# Nanobody swaps against an Oleiphilus response regulatory domain

The starting nanobody covered a loop, a short helix and the edge of a β-strand on its target, a response regulatory domain-containing protein from unclassified Oleiphilus. CDR3 paired with the strand through backbone hydrogen bonds, framework residues lay against the helix, and CDR1 and CDR2 met the loop. All structures were predicted, and the outcomes were computed from them rather than measured.

Target sequence: MNILFVDDDRLIINAIQRNLRDTSWSIDSALSGPEALIKIEQGHYDVIVTDMSMPAMKGDRLLKEVRALDPSITRVILSGYADQSLQLDDAELAHRWLDKPCDAAYLAEVLQEIESERRLL

Starting nanobody: QVQLQESGGGLVQAGGSLRLSCAASGTSGIVLNMGWYRQAPGKERELVAGITRDGITKYADSVKGRFTISRDNAKNTVYLQMNSLKPEDTAVYYCAVIIRYGGPYPYREAYWGQGTQVTVSS

Predicted starting complex, target first:
């Protein structure tokens, strides 16, 4: 499974990549929404996991663009409680919303569930 | 495992009515938002109507005044009453729900029905 992690904090990206390195998954990263969109146009990803709060392009705007480019990509948002206002159209935005803090073990469990669900489709 | 059971679609003449229903089952979570989306051939999927757990509603402009969304929280069921149907309402209608799960790592997840065909003949 090809996974793209998007977060503007390099330390968070490095920690995720370190903690998931022993999986069978291909783990790639981007530090911004625009960088993530370039990578999606140039490659193939099964799952995008994005932080909600990023400079220039927030995670919700990023995922609207990702849906338009390739709706087959499973879309996940990582958000804090302050970012969790619901909108009536948010079923189109993401497949799953994870509350922060979200440790690597839990994230791995979520990604395994997503992998299993994708095989059923 | 979450299941969405959709019913109420079919063929109807212009000016007619249909009522869609969608029941969510197989979950210990709290069903938050429920709604209906539709996709006509060659078009993007669009929100038709949505309803929050507290009963706040939103409608696409093209259906305002003709469609009414409602829900029964005890049954985790959402309904779409479609009146004054037009040929442009012809589409596959999808139920969608957002379910919140508690615990040490709270999260929300979106679930989609298989879709039901609505065909409005002139």
């Amino acid at each position: 499974m090809n996974i793209l992690f998007v977060d503007d904090d390099r330390l968070i990206i490095n920690a995720i990549q370190r903690n998931l390195r022993d999986t069978s998954w291909s783990i790639d990263s981007a530090l911004s929404g625009p960088e993530a969109l370039i990578k999606i146009e140039q490659g193939h990803y099964d799952v995008i996991v994005t932080d909600m709060s990023m400079p220039a392009m927030k995670g919700d705007r990023l995922l609207k663009e990702v849906r338009a480019l390739d709706p087959s990509i499973t879309r996940v948002i990582l958000s804090g409680y302050a970012d969790q206002s619901l909108q009536l159209d948010d079923a189109e935005l993401a497949h799953r919303w994870l509350d922060k803090p979200c440790d690597a073990a839990y994230l791995a469990e979520v990604l395994q569930e997503i992998e299993s669900e994708r095989r059923l489709l | 495992q979450v299941q969405l059971q959709e019913s109420g679609g079919g063929l109807v003449q212009a000016g007619g009515s249909l009522r869609l229903s969608c029941a969510a089952s197989g979950t210990s979570g709290i069903v938050l938002n429920m709604g209906w989306y539709r996709q006509a051939p060659g078009k993007e999927r669009e929100l038709v109507a949505g309803i929050t757990r507290d009963g706040i509603t939103k409608y696409a402009d093209s259906v305002k005044g003709r469609f009414t969304i409602s829900r029964d929280n005890a049954k985790n069921t959402v309904y779409l009453q479609m009146n004054s149907l037009k040929p442009e309402d012809t589409a596959v209608y999808y139920c969608a729900v957002i379910i919140r799960y508690g615990g040490p790592y709270p999260y929300r997840e979106a679930y989609w029905g298989q879709g039901t065909q609505v065909t409005v003949s002139s």

Numbering runs sequentially along each chain and follows no antibody scheme.

## I51→L and R108→K

Binder I51 in CDR2 only grazed target L88. Binder R108 in CDR3 rested on target L86 and W97 and paired with the W97 backbone. Predicted affinity increased, and both swaps were kept.

L51 made no lasting contact, while K108 retained the W97 contacts and formed a salt bridge with target D89. The CDR1 contacts with target L86 and Q87 disappeared. The new charge pair may have helped, but neither swap was tested alone.

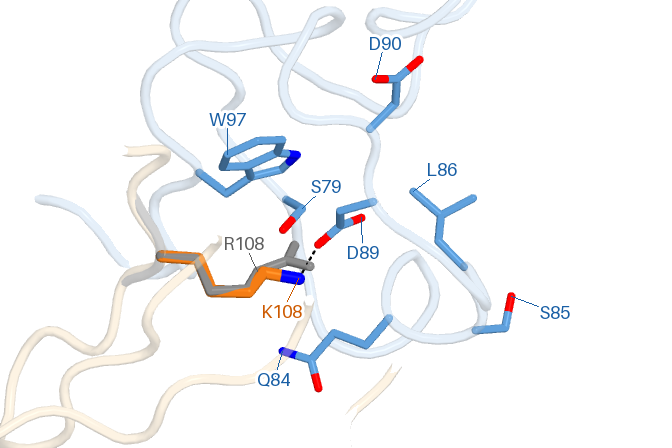
R108→K near target L86, D89 and W97, with the old side chain gray, the new one orange and target residues blue. Dashes in these pictures mark polar contacts in a single prediction; the text counts only contacts that most of the models share.

## E109→R

Binder E109 in CDR3 formed a salt bridge with target R96 but also sat near the acidic E117. The arginine variant outperformed the best design so far in silico and replaced it.

R109 bridged to target E113 and E117 and still lay against R96 despite their like charges, while binder K58 lost touch with target L88. Pairing with the two glutamates probably outweighed the repulsion.

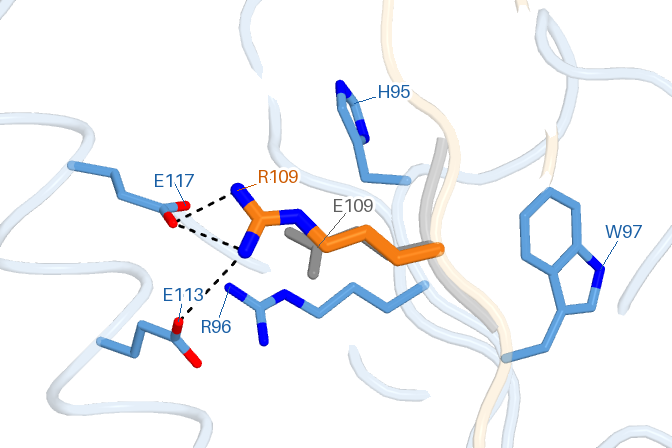
E109→R beside target R96, E113 and E117.

## R109→A

Alanine replaced binder R109, which had lain along target R96 and paired with E113 and E117. Predicted affinity decreased sharply, so arginine stayed.

The variant could not be placed reliably on the target. A methyl group has neither charge nor reach, which plausibly accounts for the loss.

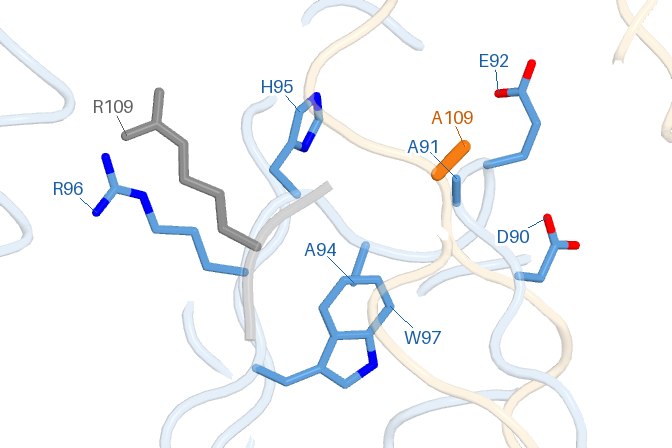
R109→A, overlaid on the earlier design's pose, near target H95, R96 and W97.

## Y105→G

Binder Y105 in CDR3 hydrogen-bonded to target D103 and leaned on both D103 and target Y106. With glycine there, the design underperformed in silico and was set aside.

G105 made only a backbone hydrogen bond to target Y106, apparently too little to replace the contacts of the aromatic side chain.

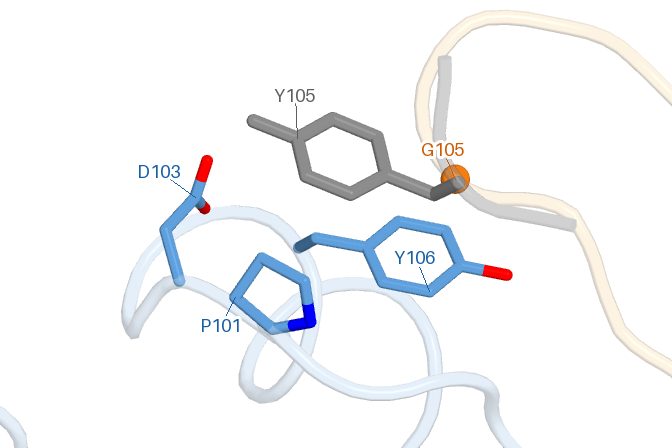
Y105→G with target P101, D103 and Y106.

## T52→N and P106→K

Binder T52 in CDR2 had no consistent contact at this stage, and binder P106 in CDR3 sat against target D99, bonded backbone to backbone. The pair increased predicted affinity and was carried forward.

N52 reached target L88, while K106 made the same contacts as proline. Binder N33 engaged target L86 and the Q87 backbone, and binder K58 returned to L88. A closer fit to the loop is a likely reason, though the credit cannot be divided between the swaps.

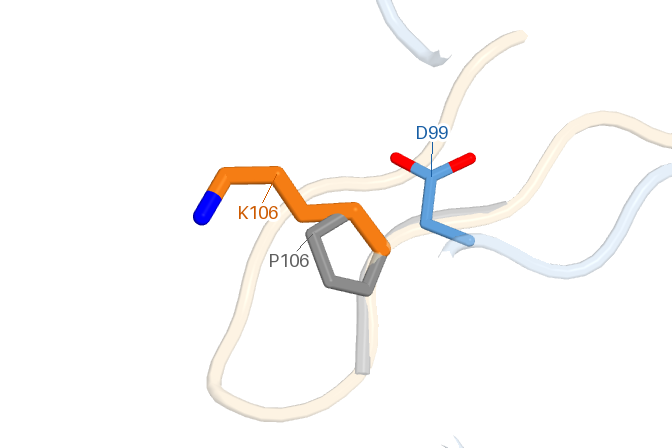
P106→K next to target D99.

## R109→W

Tryptophan took the place of binder R109, the salt-bridge partner of target E113 and E117. This variant underperformed in silico by a wide margin and was dropped.

No dependable binding arrangement emerged. Tryptophan offers ample surface but no positive charge, suggesting that bulk could not substitute for charge here.

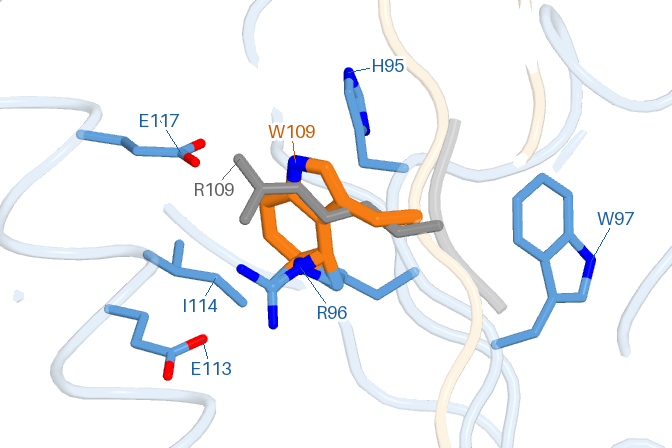
R109→W among target R96, E113, I114 and E117.

## G50→A and K106→P

Binder G50 in CDR2 scarcely reached target L88, and binder K106, here returned to proline, contacted target D99 and paired with its backbone. Predicted affinity increased, making this the best design so far.

A50 settled against L88, P106 preserved the D99 contacts, and binder Y37 gained contact with target D89. The added methyl may have filled a small gap beside the leucine, and proline may have stiffened CDR3. The two effects were not separated.

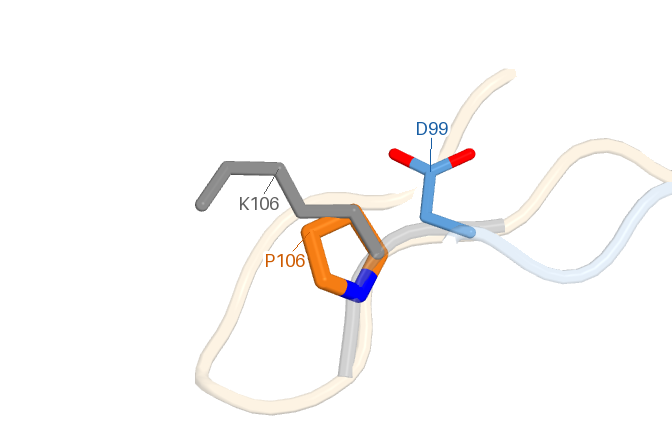
K106→P beside target D99.

## A96→P and A110→S

In CDR3, binder A96 brushed target A91. Binder A110 nestled among target A91, H95 and W97 and paired with the H95 backbone. A large decrease in predicted affinity followed, and both alanines were retained.

P96 pressed on A91. S110 kept the backbone pairing and W97 contact and bonded to the target A94 backbone, but no longer packed against A91 or H95. Binder Y37 and L47 lost target D89. Proline may have distorted the base of CDR3, or serine may have been too polar for a snug site.

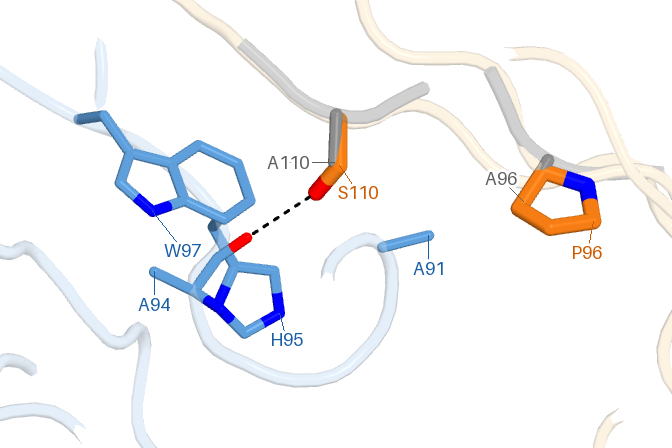
A96→P and A110→S with target A91, A94, H95 and W97.

## L32→Y and I98→L

Binder L32 in CDR1 touched target L86, while binder I98 in CDR3 fitted among target L86, D90, A91 and W97. The variant greatly underperformed in silico, and neither swap was kept.

Y32 found no stable partner, and L98 touched only W97. Binder Y37 and L47 lost contacts around target D89 and A91, although binder R100 gained a salt bridge with target D99. The altered shapes probably loosened the hydrophobic cluster, and either swap could have been responsible.

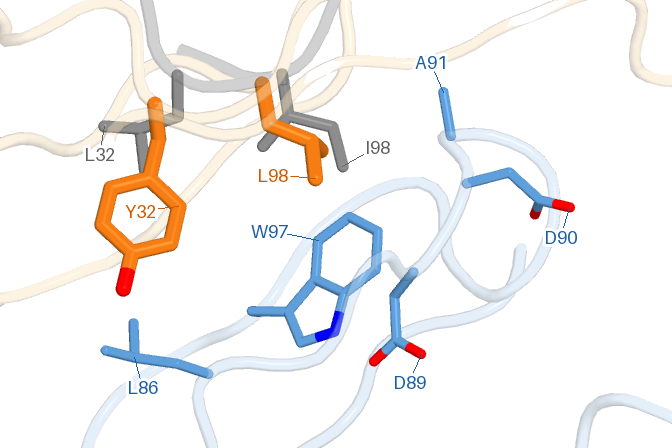
L32→Y and I98→L near target L86, D90, A91 and W97.

## R109→N

Binder R109, which now lay on target R96 and bridged to E117, was changed to asparagine. Predicted affinity decreased steeply, and the swap was discarded.

The modelled placement was too uncertain to read contacts from. Like alanine and tryptophan, asparagine is neutral, again pointing to the missing positive charge.

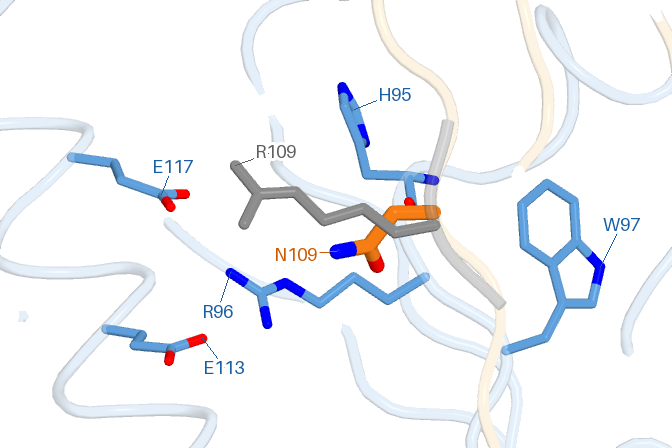
R109→N, superimposed on the earlier design's pose, with target R96, E113 and E117.

## L32→D and I98→T

Binder L32 and I98 both touched target L86, and I98 also met D90, A91 and W97. The variant underperformed the best design so far in silico and was not adopted.

D32 put a negative charge near target D90. T98 hydrogen-bonded to D90 and still touched A91, but lost L86 and W97. Binder N33 and K108 gained polar contacts with D90, and K108 left L86. These bonds seemingly could not offset the lost hydrophobic packing and the repulsion.

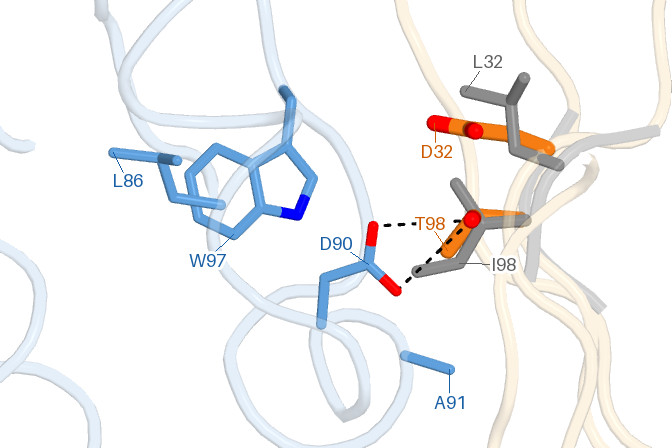
L32→D and I98→T with target L86, D90, A91 and W97.

## Y105→F and R109→K

Binder Y105 lay against target D103 and Y106, hydrogen-bonding to the former, while binder R109 touched target R96 and paired with E117. Predicted affinity was essentially unchanged, and the best design so far stood.

F105 kept the packing without the hydrogen bond, and K109 reproduced arginine's contacts. This suggests that the ring and the positive charge mattered more than the exact residues.

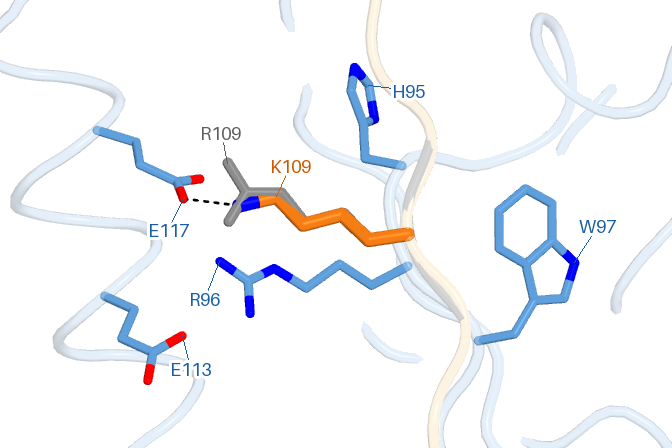
R109→K beside target R96, E113 and E117.

## P106→L and K108→R

Binder P106 paired with the backbone of target D99. Binder K108 did so with target W97, while touching L86 and hydrogen-bonding to Q84. Together the swaps greatly decreased predicted affinity and were rejected.

Both backbone pairings survived. R108 bonded to target S79 and the Q84 backbone, and binder Y105 gained contact with target P101 and C102. The contacts do not explain the decrease.

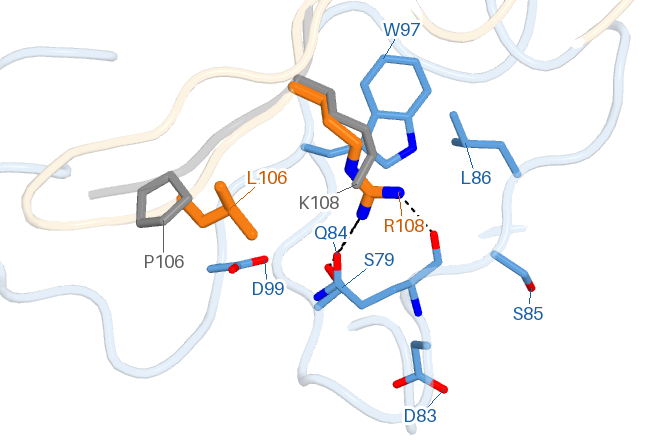
P106→L and K108→R among target S79, Q84, L86, W97 and D99.

## A50→D and Y105→F

Binder A50 rested on target L88, and binder Y105 contacted target D103 and Y106. In silico, the variant underperformed severely and went no further.

It had no trustworthy position on the target. Because F105 had been tolerated alongside K109, the likelier cause was a charged aspartate beside the nonpolar L88, although that swap was not isolated.

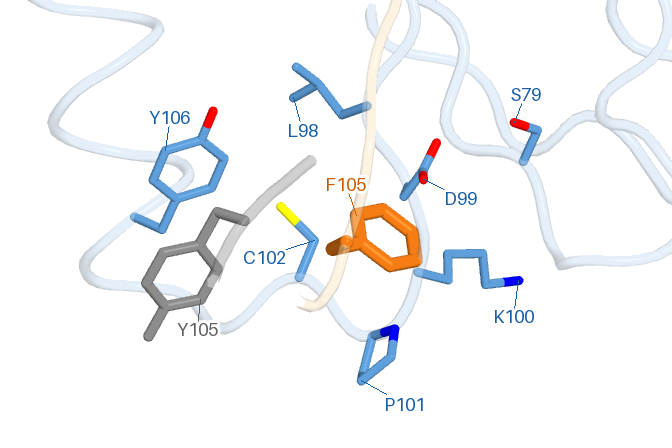
Y105→F, laid over the earlier design's pose, near target P101, C102 and Y106.

## A50→S and L51→M

Binder A50 sat against target L88, which binder L51 only skimmed. Predicted affinity showed a large decrease, so both swaps were left behind.

S50 still met L88, while M51 had no persistent contact. Binder N33 shifted its hydrogen bond from the target Q87 backbone to that of L86. Binder Y37 bonded to the L88 backbone but lost target D89 and A91. Either swap may have disturbed how the target loop was seated.

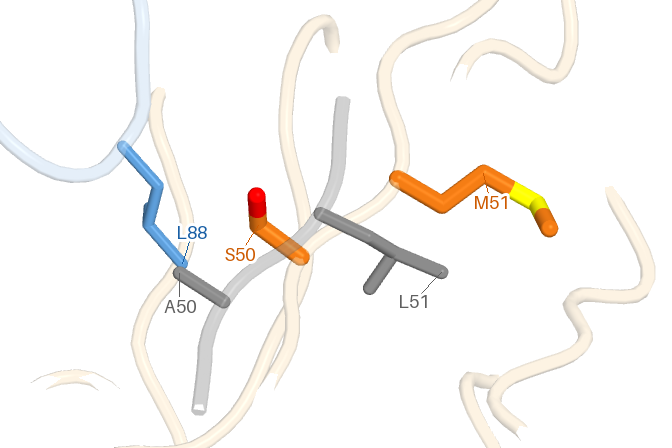
A50→S and L51→M beside target L88.

## G50→A, I51→L, T52→N, R108→K and E109→R together

The overall best design emerged from the G50→A and K106→P variant and carried these five net swaps. It far outperformed the starting nanobody in silico, and its interface was predicted with confidence.

Final nanobody: QVQLQESGGGLVQAGGSLRLSCAASGTSGIVLNMGWYRQAPGKERELVAALNRDGITKYADSVKGRFTISRDNAKNTVYLQMNSLKPEDTAVYYCAVIIRYGGPYPYKRAYWGQGTQVTVSS

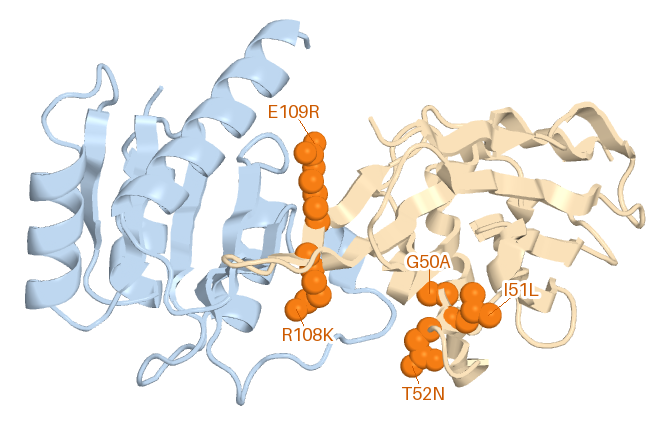
The whole final complex, with the target pale blue, the binder pale orange and side chains that differ from the start as orange spheres.

## What this target wants from a binder

The predictions favored a CDR3 whose backbone at 106, 108 and 110 paired with target D99, W97 and H95. The clearest side-chain preference was a long, positive residue at binder 109, arginine or lysine, facing target E117. An aromatic ring at binder 105 suited target D103 and Y106.

Evidence from paired swaps favored binder L32, I98, K108 and A110 around target L86, A91 and W97, with proline at binder 106 and binder A50 and N52 against target L88. Framework Y37, R45, L47 and W112 covered target D89, A91 and E92 but were never varied.

The predictions argued against neutral or acidic residues at binder 109 and glycine at 105. Less directly, they disfavored proline at 96, polar residues at 50 or 110, and reshaped or polar side chains at 32 and 98. Extra hydrogen bonds did not rescue variants that gave up close nonpolar packing.